# A nanobody at a helical face of a hemerythrin domain

A phenylalanine projects from a helix of the target, a hemerythrin HHE cation binding domain-containing protein, and the nanobody examined here gathers framework and loop side chains around its ring. Every structure and every effect on binding described below comes from computational prediction, and none has been measured.

Target sequence: MTASTLEMALAFEHIRIRELADPAQQPGAARPDRRHQTDWFYAIAAQHLAAAEDVLLPHVRRLPGGPELVARYVGNAKELERSLRFLKARQYGDSRVQHLQPGRVWQEIGRLLAEHEDLEAEYSRMIGEELGSDDVSALTEKLLSAEEVAPTRAHPYSPHTGTAGRLAHRMWRLADTAWDSAEGRVVPTKYHVHPKRDSALSHYLRGTPMPDEVPDEMPDRPSWE

Starting nanobody: EVQLVESGGGVVQPGGSLRLSCAASGFTFSSYNMYWYRQAAGIERELIASIFKHGITLYVDSVKGRFTISRDNSENTMYLQMNSLRAEDTGLYYCAAAIFVRPRLLLGEDIDYWGQGTLVTVSS

The predicted pose of the binder on its target:
């Protein structure tokens, strides 16, 4: 496969999202608590969508056929966000959604993720063709940084693009952080594998984290002697 | 204890070939995503090749078509076949493992285990 820095970063993100969506693809033989698995998938997917909308879509809009690509991307993102909200609500036993077949929701998420990946592959390749390698690398770093602070919940009915979209994402970042704290939600982007305790079947990676069992610090890099 | 031990480095003429190996122990190899990083003198480590636990591979443009990453889960070993070597390929080559796929791996961040490195020198 041929990839610019941006294309590689998106490929990594897509692999990450697919692993979180499918418990059978989790490391080792352990099966995580299904609610924690869904929370992790939901948060990572939501953060990626918001960051891409803030950082990438301004560049996509300027491409040939850009406004139509943006509309397709945002439309797909809103549908995906709605499906994520239904999945989350069902996990918490919300009576309004208990009649939904879980397999049908996951089928829809799978379809929407495939379209999402196709759209991102298309426009990231076009961005890589239009920008020099230094500019692509800078854009990629901006994307990664934005993902780390993006809203952790789906907000399909808020503005997604432009100044209004960026303001909405900043507002939701603060609200989502407060709500996550109130629920005791563990968001994987804020935690790191503990090297000394990392065995073939690490309990942290199986979705059984407890706040008091999470490392006291989140190192930027693995430590060595 | 986890160990990643690289081997196969050496001195080779431009246009030559080398095959690096990374022998892993202390963890379930098949559950980890594996990476090769390269560090030239005076620069930070850079990711050059990836092989995920499910067999997908990714390469940076500078090595695409010349380098091939592979893994043998029955031998707990990852390989890097390097062909058509150039002077700019000179450096320390590091094996790395991470159980999570995170985008900052491109920057050498969020790696769980590192090897000690094996030196590759391409000179006439």
């Amino acid at each position: 496969m041929t990839a610019s820095t941006l294309e590689m970063a998106l490929a990594f993100e897509h692999i990450r999202i697919r692993e979180l969506a499918d418990p059978a693809q989790q490391p080792g033989a352990a099966r995580p608590d299904r609610r924690h698995q869904t929370d992790w998938f939901y948060a990572i997917a939501a953060q990626h969508l918001a960051a891409a909308e803030d950082v990438l879509l301004p560049h996509v809009r300027r491409l040939p056929g850009g406004p139509e690509l943006v509309a397709r991307y945002v439309g797909n993102a809103k549908e995906l966000e709605r499906s994520l909200r239904f999945l989350k609500a069902r996990q918490y036993g919300d009576s309004r959604v208990q009649h939904l077949q879980p397999g049908r929701v996951w089928q829809e998420i799978g379809r929407l993720l495939a379209e999402h990946e196709d759209l991102e592959a298309e426009y990231s390749r076009m961005i890589g063709e239009e920008l020099g390698s230094d500019d692509v690398s800078a854009l990629t770093e901006k994307l990664l940084s934005a993902e780390e602070v993006a809203p952790t919940r789906a907000h399909p009915y808020s503005p997604h693009t432009g100044t209004a979209g960026r303001l909405a994402h900043r507002m939701w970042r603060l609200a989502d952080t407060a709500w996550d704290s109130a629920e005791g939600r563990v968001v994987p982007t804020k935690y790191h594998v503990h090297p000394k305790r990392d065995s073939a079947l690490s309990h942290y990676l199986r979705g059984t984290p407890m706040p008091d069992e999470v490392p006291d610090e989140m190192p930027d890099r693995p430590s060595w002697e | 204890e986890v160990q990643l031990v690289e081997s196969g480095g050496g001195v080779v003429q431009p246009g030559g070939s080398l095959r690096l190996s990374c022998a892993a122990s202390g963890f379930t190899f098949s559950s980890y995503n594996m990476y090769w990083y390269r560090q030239a003198a005076g620069i930070e480590r850079e990711l050059i090749a990836s092989i995920f636990k499910h067999g997908i591979t990714l390469y940076v443009d500078s090595v695409k078509g010349r380098f091939t990453i592979s893994r043998d889960n029955s031998e707990n070993t990852m390989y890097l076949q390097m062909n058509s070597l150039r002077a700019e390929d000179t450096g320390l080559y590091y094996c790395a493992a991470a159980i999570f796929v995170r985008p900052r791996l491109l920057l050498g961040e969020d790696i769980d285990y590192w090897g000690q490195g094996t030196l590759v020198t391409v000179s006439s």

Residues are numbered sequentially along each chain, without an antibody numbering scheme. The phenylalanine is target F12, and it meets the binder's Y35 in CDR1, L47 in the framework, F52 and L58 in CDR2, and V101 and L105 in CDR3. Beyond this patch, binder K53 forms a salt bridge with target E19, and binder R104 pairs with target E141 and E148. Each variant is made from, and compared with, the best design so far, called the baseline. All swaps are in the binder.

## 1. L105R

In CDR3, L105 rests against target F12, and this variant replaces it with arginine. The swap, within the binding region, is predicted to strongly disfavor binding, and the baseline stands.

No reliable binding arrangement emerges, so the arginine's contacts are unknown. A likely cause is the cost of stripping water from a charged group to fit it into a nonpolar cluster.

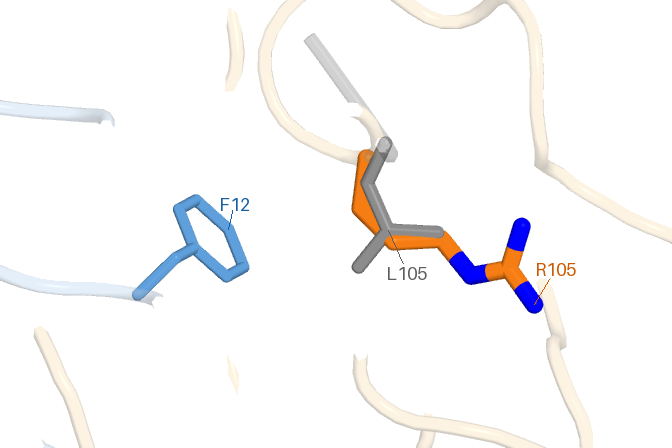
L105R beside target F12, with the old side chain in gray, the new one in orange and the target in blue. Throughout, dashed lines are the polar contacts of just the one model drawn; the text goes by what most predictions agree on, which may be fewer bonds.

## 2. F100W and V101E

Binder F100, which touches target V193, becomes tryptophan, while its CDR3 neighbor V101, which lies against target F12, I15 and R16, becomes glutamate. Applied to this binder, the swaps yield a much looser predicted complex, and neither is kept.

The nanobody cannot be placed with confidence. Glutamate plausibly suits the nonpolar surface of target F12 and I15 poorly, even with R16 nearby, but the tryptophan may share the blame.

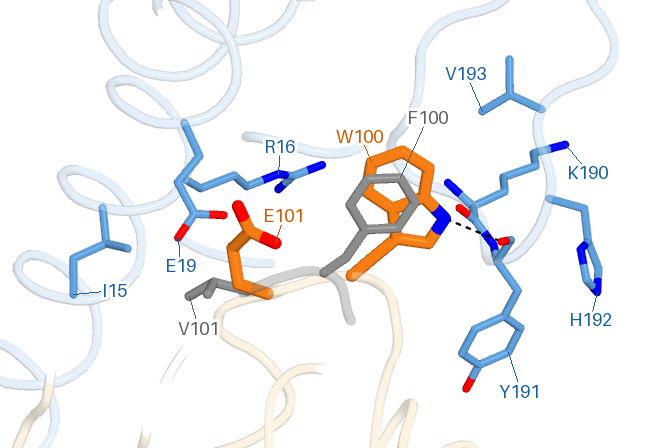
V101E and F100W, with target residues including I15, R16, E19 and V193.

## 3. H54N and R102L

H54 in CDR2 only grazes target Q25. R102 in CDR3 hydrogen bonds to the backbone of target P188 and Y191, but sits near the like charge of target R16. Relative to the baseline, H54N with R102L makes the predicted interaction neither stronger nor weaker, so the pair is set aside.

N54 remains marginal, and L102 brushes target F12, R16 and H192. The binder shifts, losing the bond from its K53 to target Q25 and the contact of its I99 with target P27. Relief of repulsion may roughly offset the lost interactions.

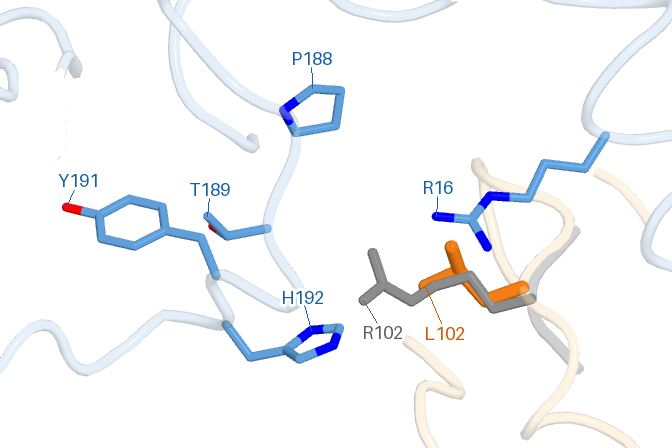
R102L among target R16, P188, T189, Y191 and H192.

## 4. L58F and Y59I

In CDR2, L58 contacts target M1 and F12, while Y59 just reaches target M1 and M8. The variant carrying L58F and Y59I is expected to lose affinity, and it is dropped.

F58 retains target F12 but not M1, and I59 makes no lasting contact. A rigid ring may fit here less well than leucine, although the loss of the tyrosine could also matter.

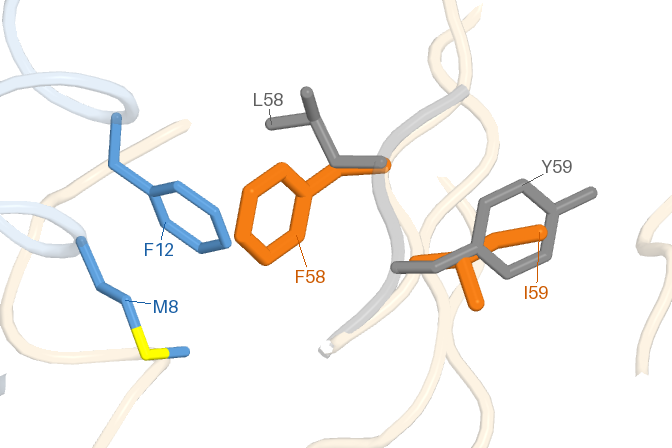
L58F and Y59I near target M8 and F12, with the old binder laid onto the new pose.

## 5. T57E

T57, a CDR2 residue in glancing contact with target M1, becomes glutamate. This swap at the edge of the binding region has a neutral influence on predicted binding and is not adopted.

E57 finds no steady partner, which suggests that its charge stays in water. Binder F100 and R102 pick up contacts with target Y191, to no evident benefit.

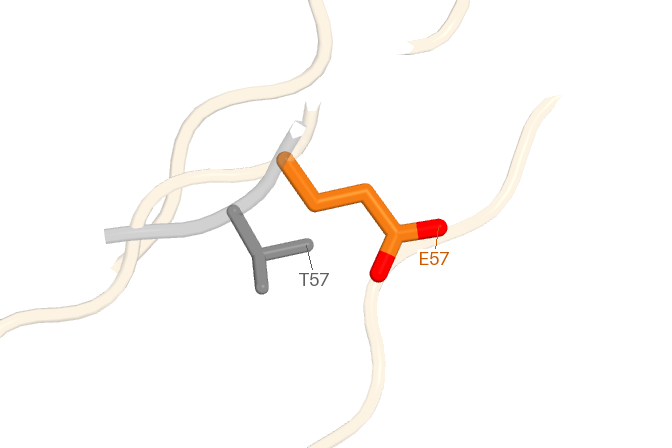
T57E, with no target residue close enough to be drawn.

## 6. S31E and L58Y

S31 in CDR1, which lies against target P27, becomes glutamate, and L58, the partner of target M1 and F12, becomes tyrosine. Together the swaps are predicted to yield a looser binder, leaving the baseline unchanged.

E31 hydrogen bonds to the backbone of target G28, and Y58 meets target M8 and F12. As the binder moves, its P103 gains target A9, but its Y35 leaves target F12 and its R104 approaches the like charge of target K190. Both variants with an aromatic residue at position 58 fare worse, hinting at a preference for leucine, though neither isolates that swap.

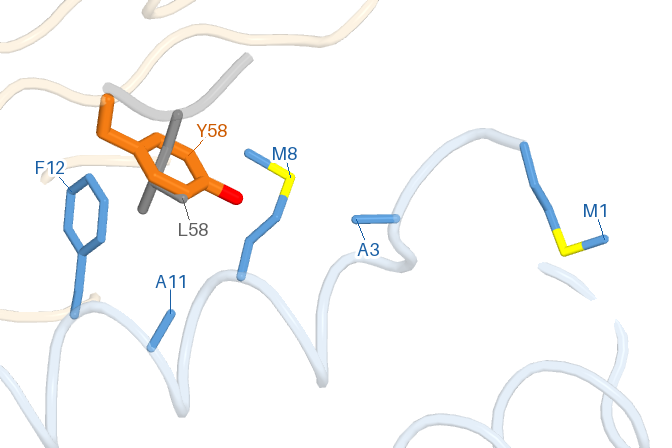
L58Y with target M1, A3, M8, A11 and F12.

## 7. L107F

L107 in CDR3 scarcely reaches target E141 and L144. Relative to the baseline, replacing it with phenylalanine makes the modelled interaction stronger, and this variant becomes the baseline.

In an adjusted pose, F107 settles against target T5 and L144. The larger, flatter side chain probably covers nonpolar surface that leucine leaves open.

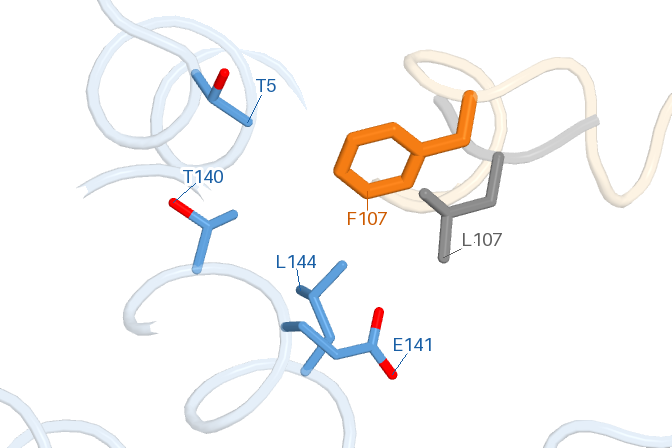
L107F with target T5, T140, E141 and L144.

## 8. S50F and F52L

In CDR2, S50 lightly touches target F12, and F52 sits against target F12 and I15. The variant with S50F and F52L, which in effect relocates a ring, is predicted to lose a great deal of affinity and is discarded.

F50 does reach target F12 and I15, but L52 only skims I15. The binder shifts, its Y35 and L58 part from target F12, and its D61 parts from target A3. The relocated ring may crowd the cluster, the smaller leucine may leave a gap, or both.

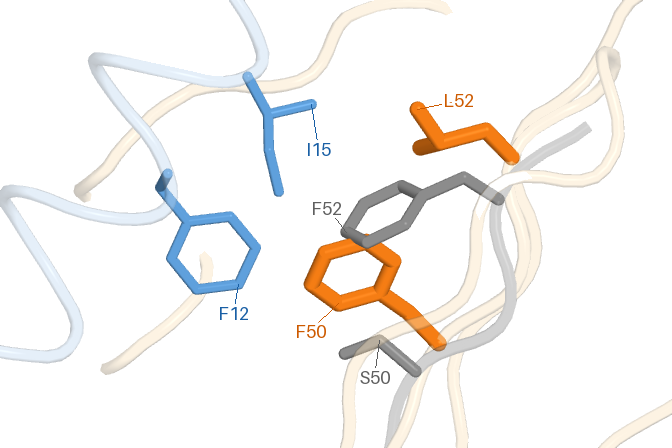
F52L and S50F beside target F12 and I15.

## 9. H54R and L105I

H54, now in faint contact with target E19, becomes arginine, and L105, against target F12, becomes isoleucine. These swaps within the binding region are computed to favor binding, and both join F107 in the baseline.

I105 keeps the contact with target F12, R54 has no steady partner in this model, and a change of pose brings binder L58 onto target I15. Isoleucine's branching may refine the fit, or arginine may suit the acidic residues nearby. The contacts do not settle which swap is responsible.

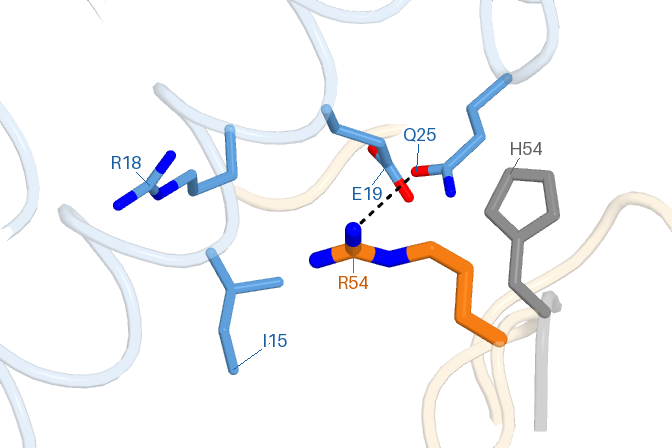
H54R near target I15, R18, E19 and Q25.

## 10. I105W and F107I

I105, on target F12, grows to tryptophan, while F107, now against target T5, T140 and L144, shrinks to isoleucine. Applied to the baseline, the pair yields a far looser binder in the prediction and is rejected.

W105 still meets target F12, but I107 holds no stable contact. CDR3 is displaced, with V101 losing target I15, P103 losing target E13 and R102 moving away from target R16. Excess bulk at 105 and insufficient reach at 107 are both plausible causes.

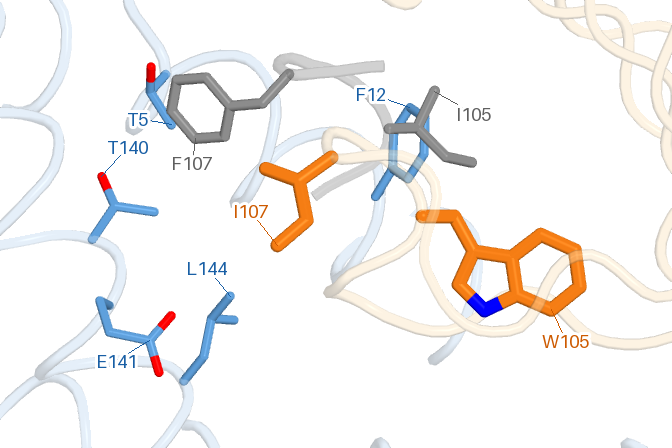
I105W and F107I with target T5, F12, T140, E141 and L144.

## 11. S50V and V101W

S50, at the fringe of target F12, becomes valine. V101, which nestles against target F12, I15 and R16 and makes a backbone hydrogen bond with R16, becomes tryptophan. This variant is expected to lose affinity sharply, and the baseline stays.

No dependable pose is found. Tryptophan is probably too large for the space that valine occupies, although added bulk at position 50 may contribute.

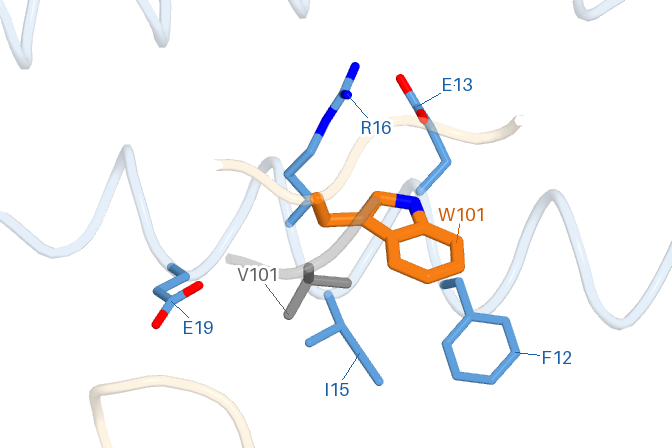
V101W with target F12, E13, I15, R16 and E19.

## 12. R102S

In the baseline, R102 lies near the positive charge of target R16 and no longer shows its original hydrogen bonds to the target backbone. Exchanging it for serine makes the predicted interaction stronger, and the swap is carried forward.

S102 only brushes target F12 and R16, but neighboring binder P103 gains contacts with target A9 and F12. Removing both charge and bulk seems to let the loop seat closer. Charge may not be the whole explanation, since leucine here, tried with H54N on an earlier baseline, brings no net gain.

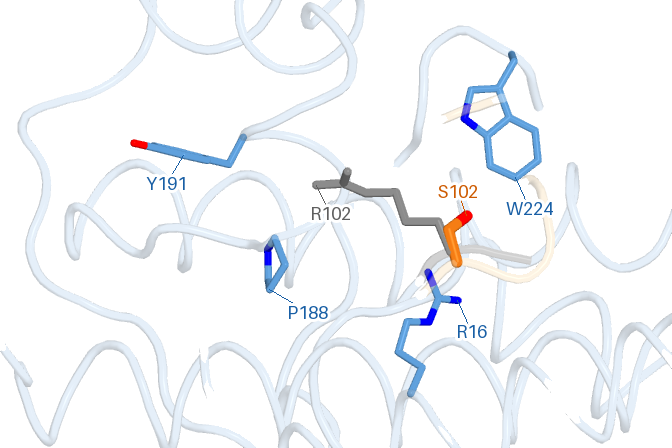
R102S with target R16, P188, Y191 and W224.

## 13. S102Y

The same serine, in light contact with target F12 and R16, now becomes tyrosine. This swap within the binding region is predicted to disfavor binding, so serine stays.

Y102 hydrogen bonds to the backbone of target T189, but binder P103 loses target F12. The new bond apparently fails to repay the poorer packing, consistent with a need for a small residue here.

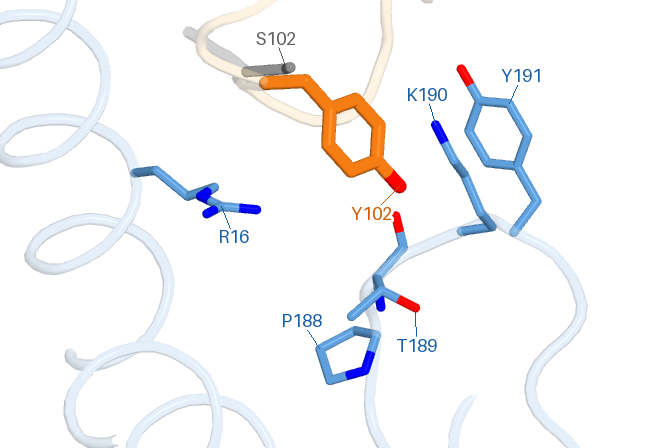
S102Y with target R16, P188, T189, K190 and Y191.

## 14. R54K

In the current baseline, R54 forms a salt bridge with target D22 and leans on target Q25. Replacing it with lysine yields a binder predicted to be equivalent, and arginine is retained.

K54 preserves the salt bridge, although the pose moves and binder K53 loses its bond to the backbone of target Q25. Either positive side chain appears to serve.

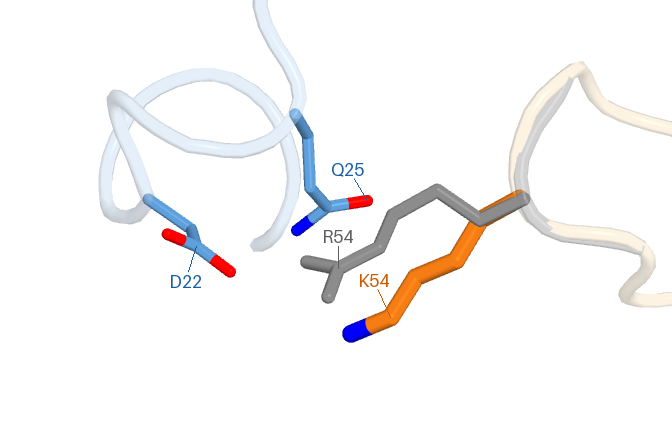
R54K near target D22 and Q25, with the old binder laid onto the new pose.

## What the target asks of a binder

The best design is variant 12, which carries H54R, R102S, L105I and L107F. Its interface is confidently modelled, and its predicted binding is far better than that of the starting nanobody.

Final sequence: EVQLVESGGGVVQPGGSLRLSCAASGFTFSSYNMYWYRQAAGIERELIASIFKRGITLYVDSVKGRFTISRDNSENTMYLQMNSLRAEDTGLYYCAAAIFVSPRILFGEDIDYWGQGTLVTVSS

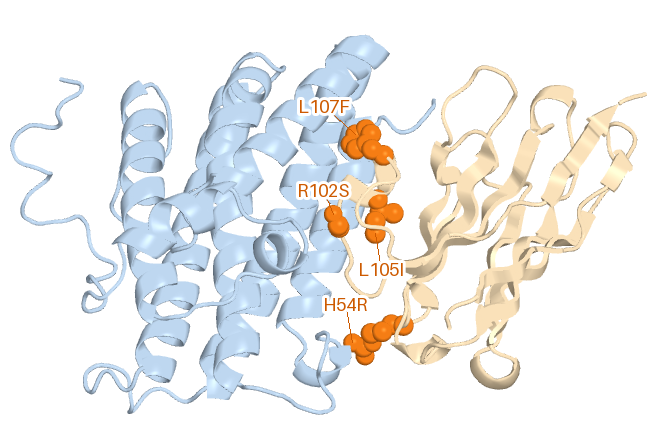
The whole final complex, with the target in pale blue, the binder in pale orange and the side chains that differ from the start as orange spheres.

The predictions favor a close, largely nonpolar enclosure of target F12, built from binder Y35, L47, F52, L58, V101, P103 and I105 and extending onto target I15. The preferred designs keep a ring at 52, a small residue at 50 and moderate aliphatic side chains at 58, 101 and 105, although most of this evidence comes from paired swaps. Alongside, binder L106 covers target T5, M8 and A9, and an aromatic residue at 107 reaches target T5, T140 and L144.

Around this core, the models favor complementary charge: binder K53 faces target E19, arginine or lysine at 54 faces target D22, and binder R104 faces target E141 and E148. Binder D61 hydrogen bonds to the backbone of target T2 and A3, and position 102, beside target R16, does best with a small, neutral residue.

The predictions argue against charged or oversized side chains at 101 and 105, against relocating the ring at 52, and against trading packing on target F12 for a peripheral hydrogen bond.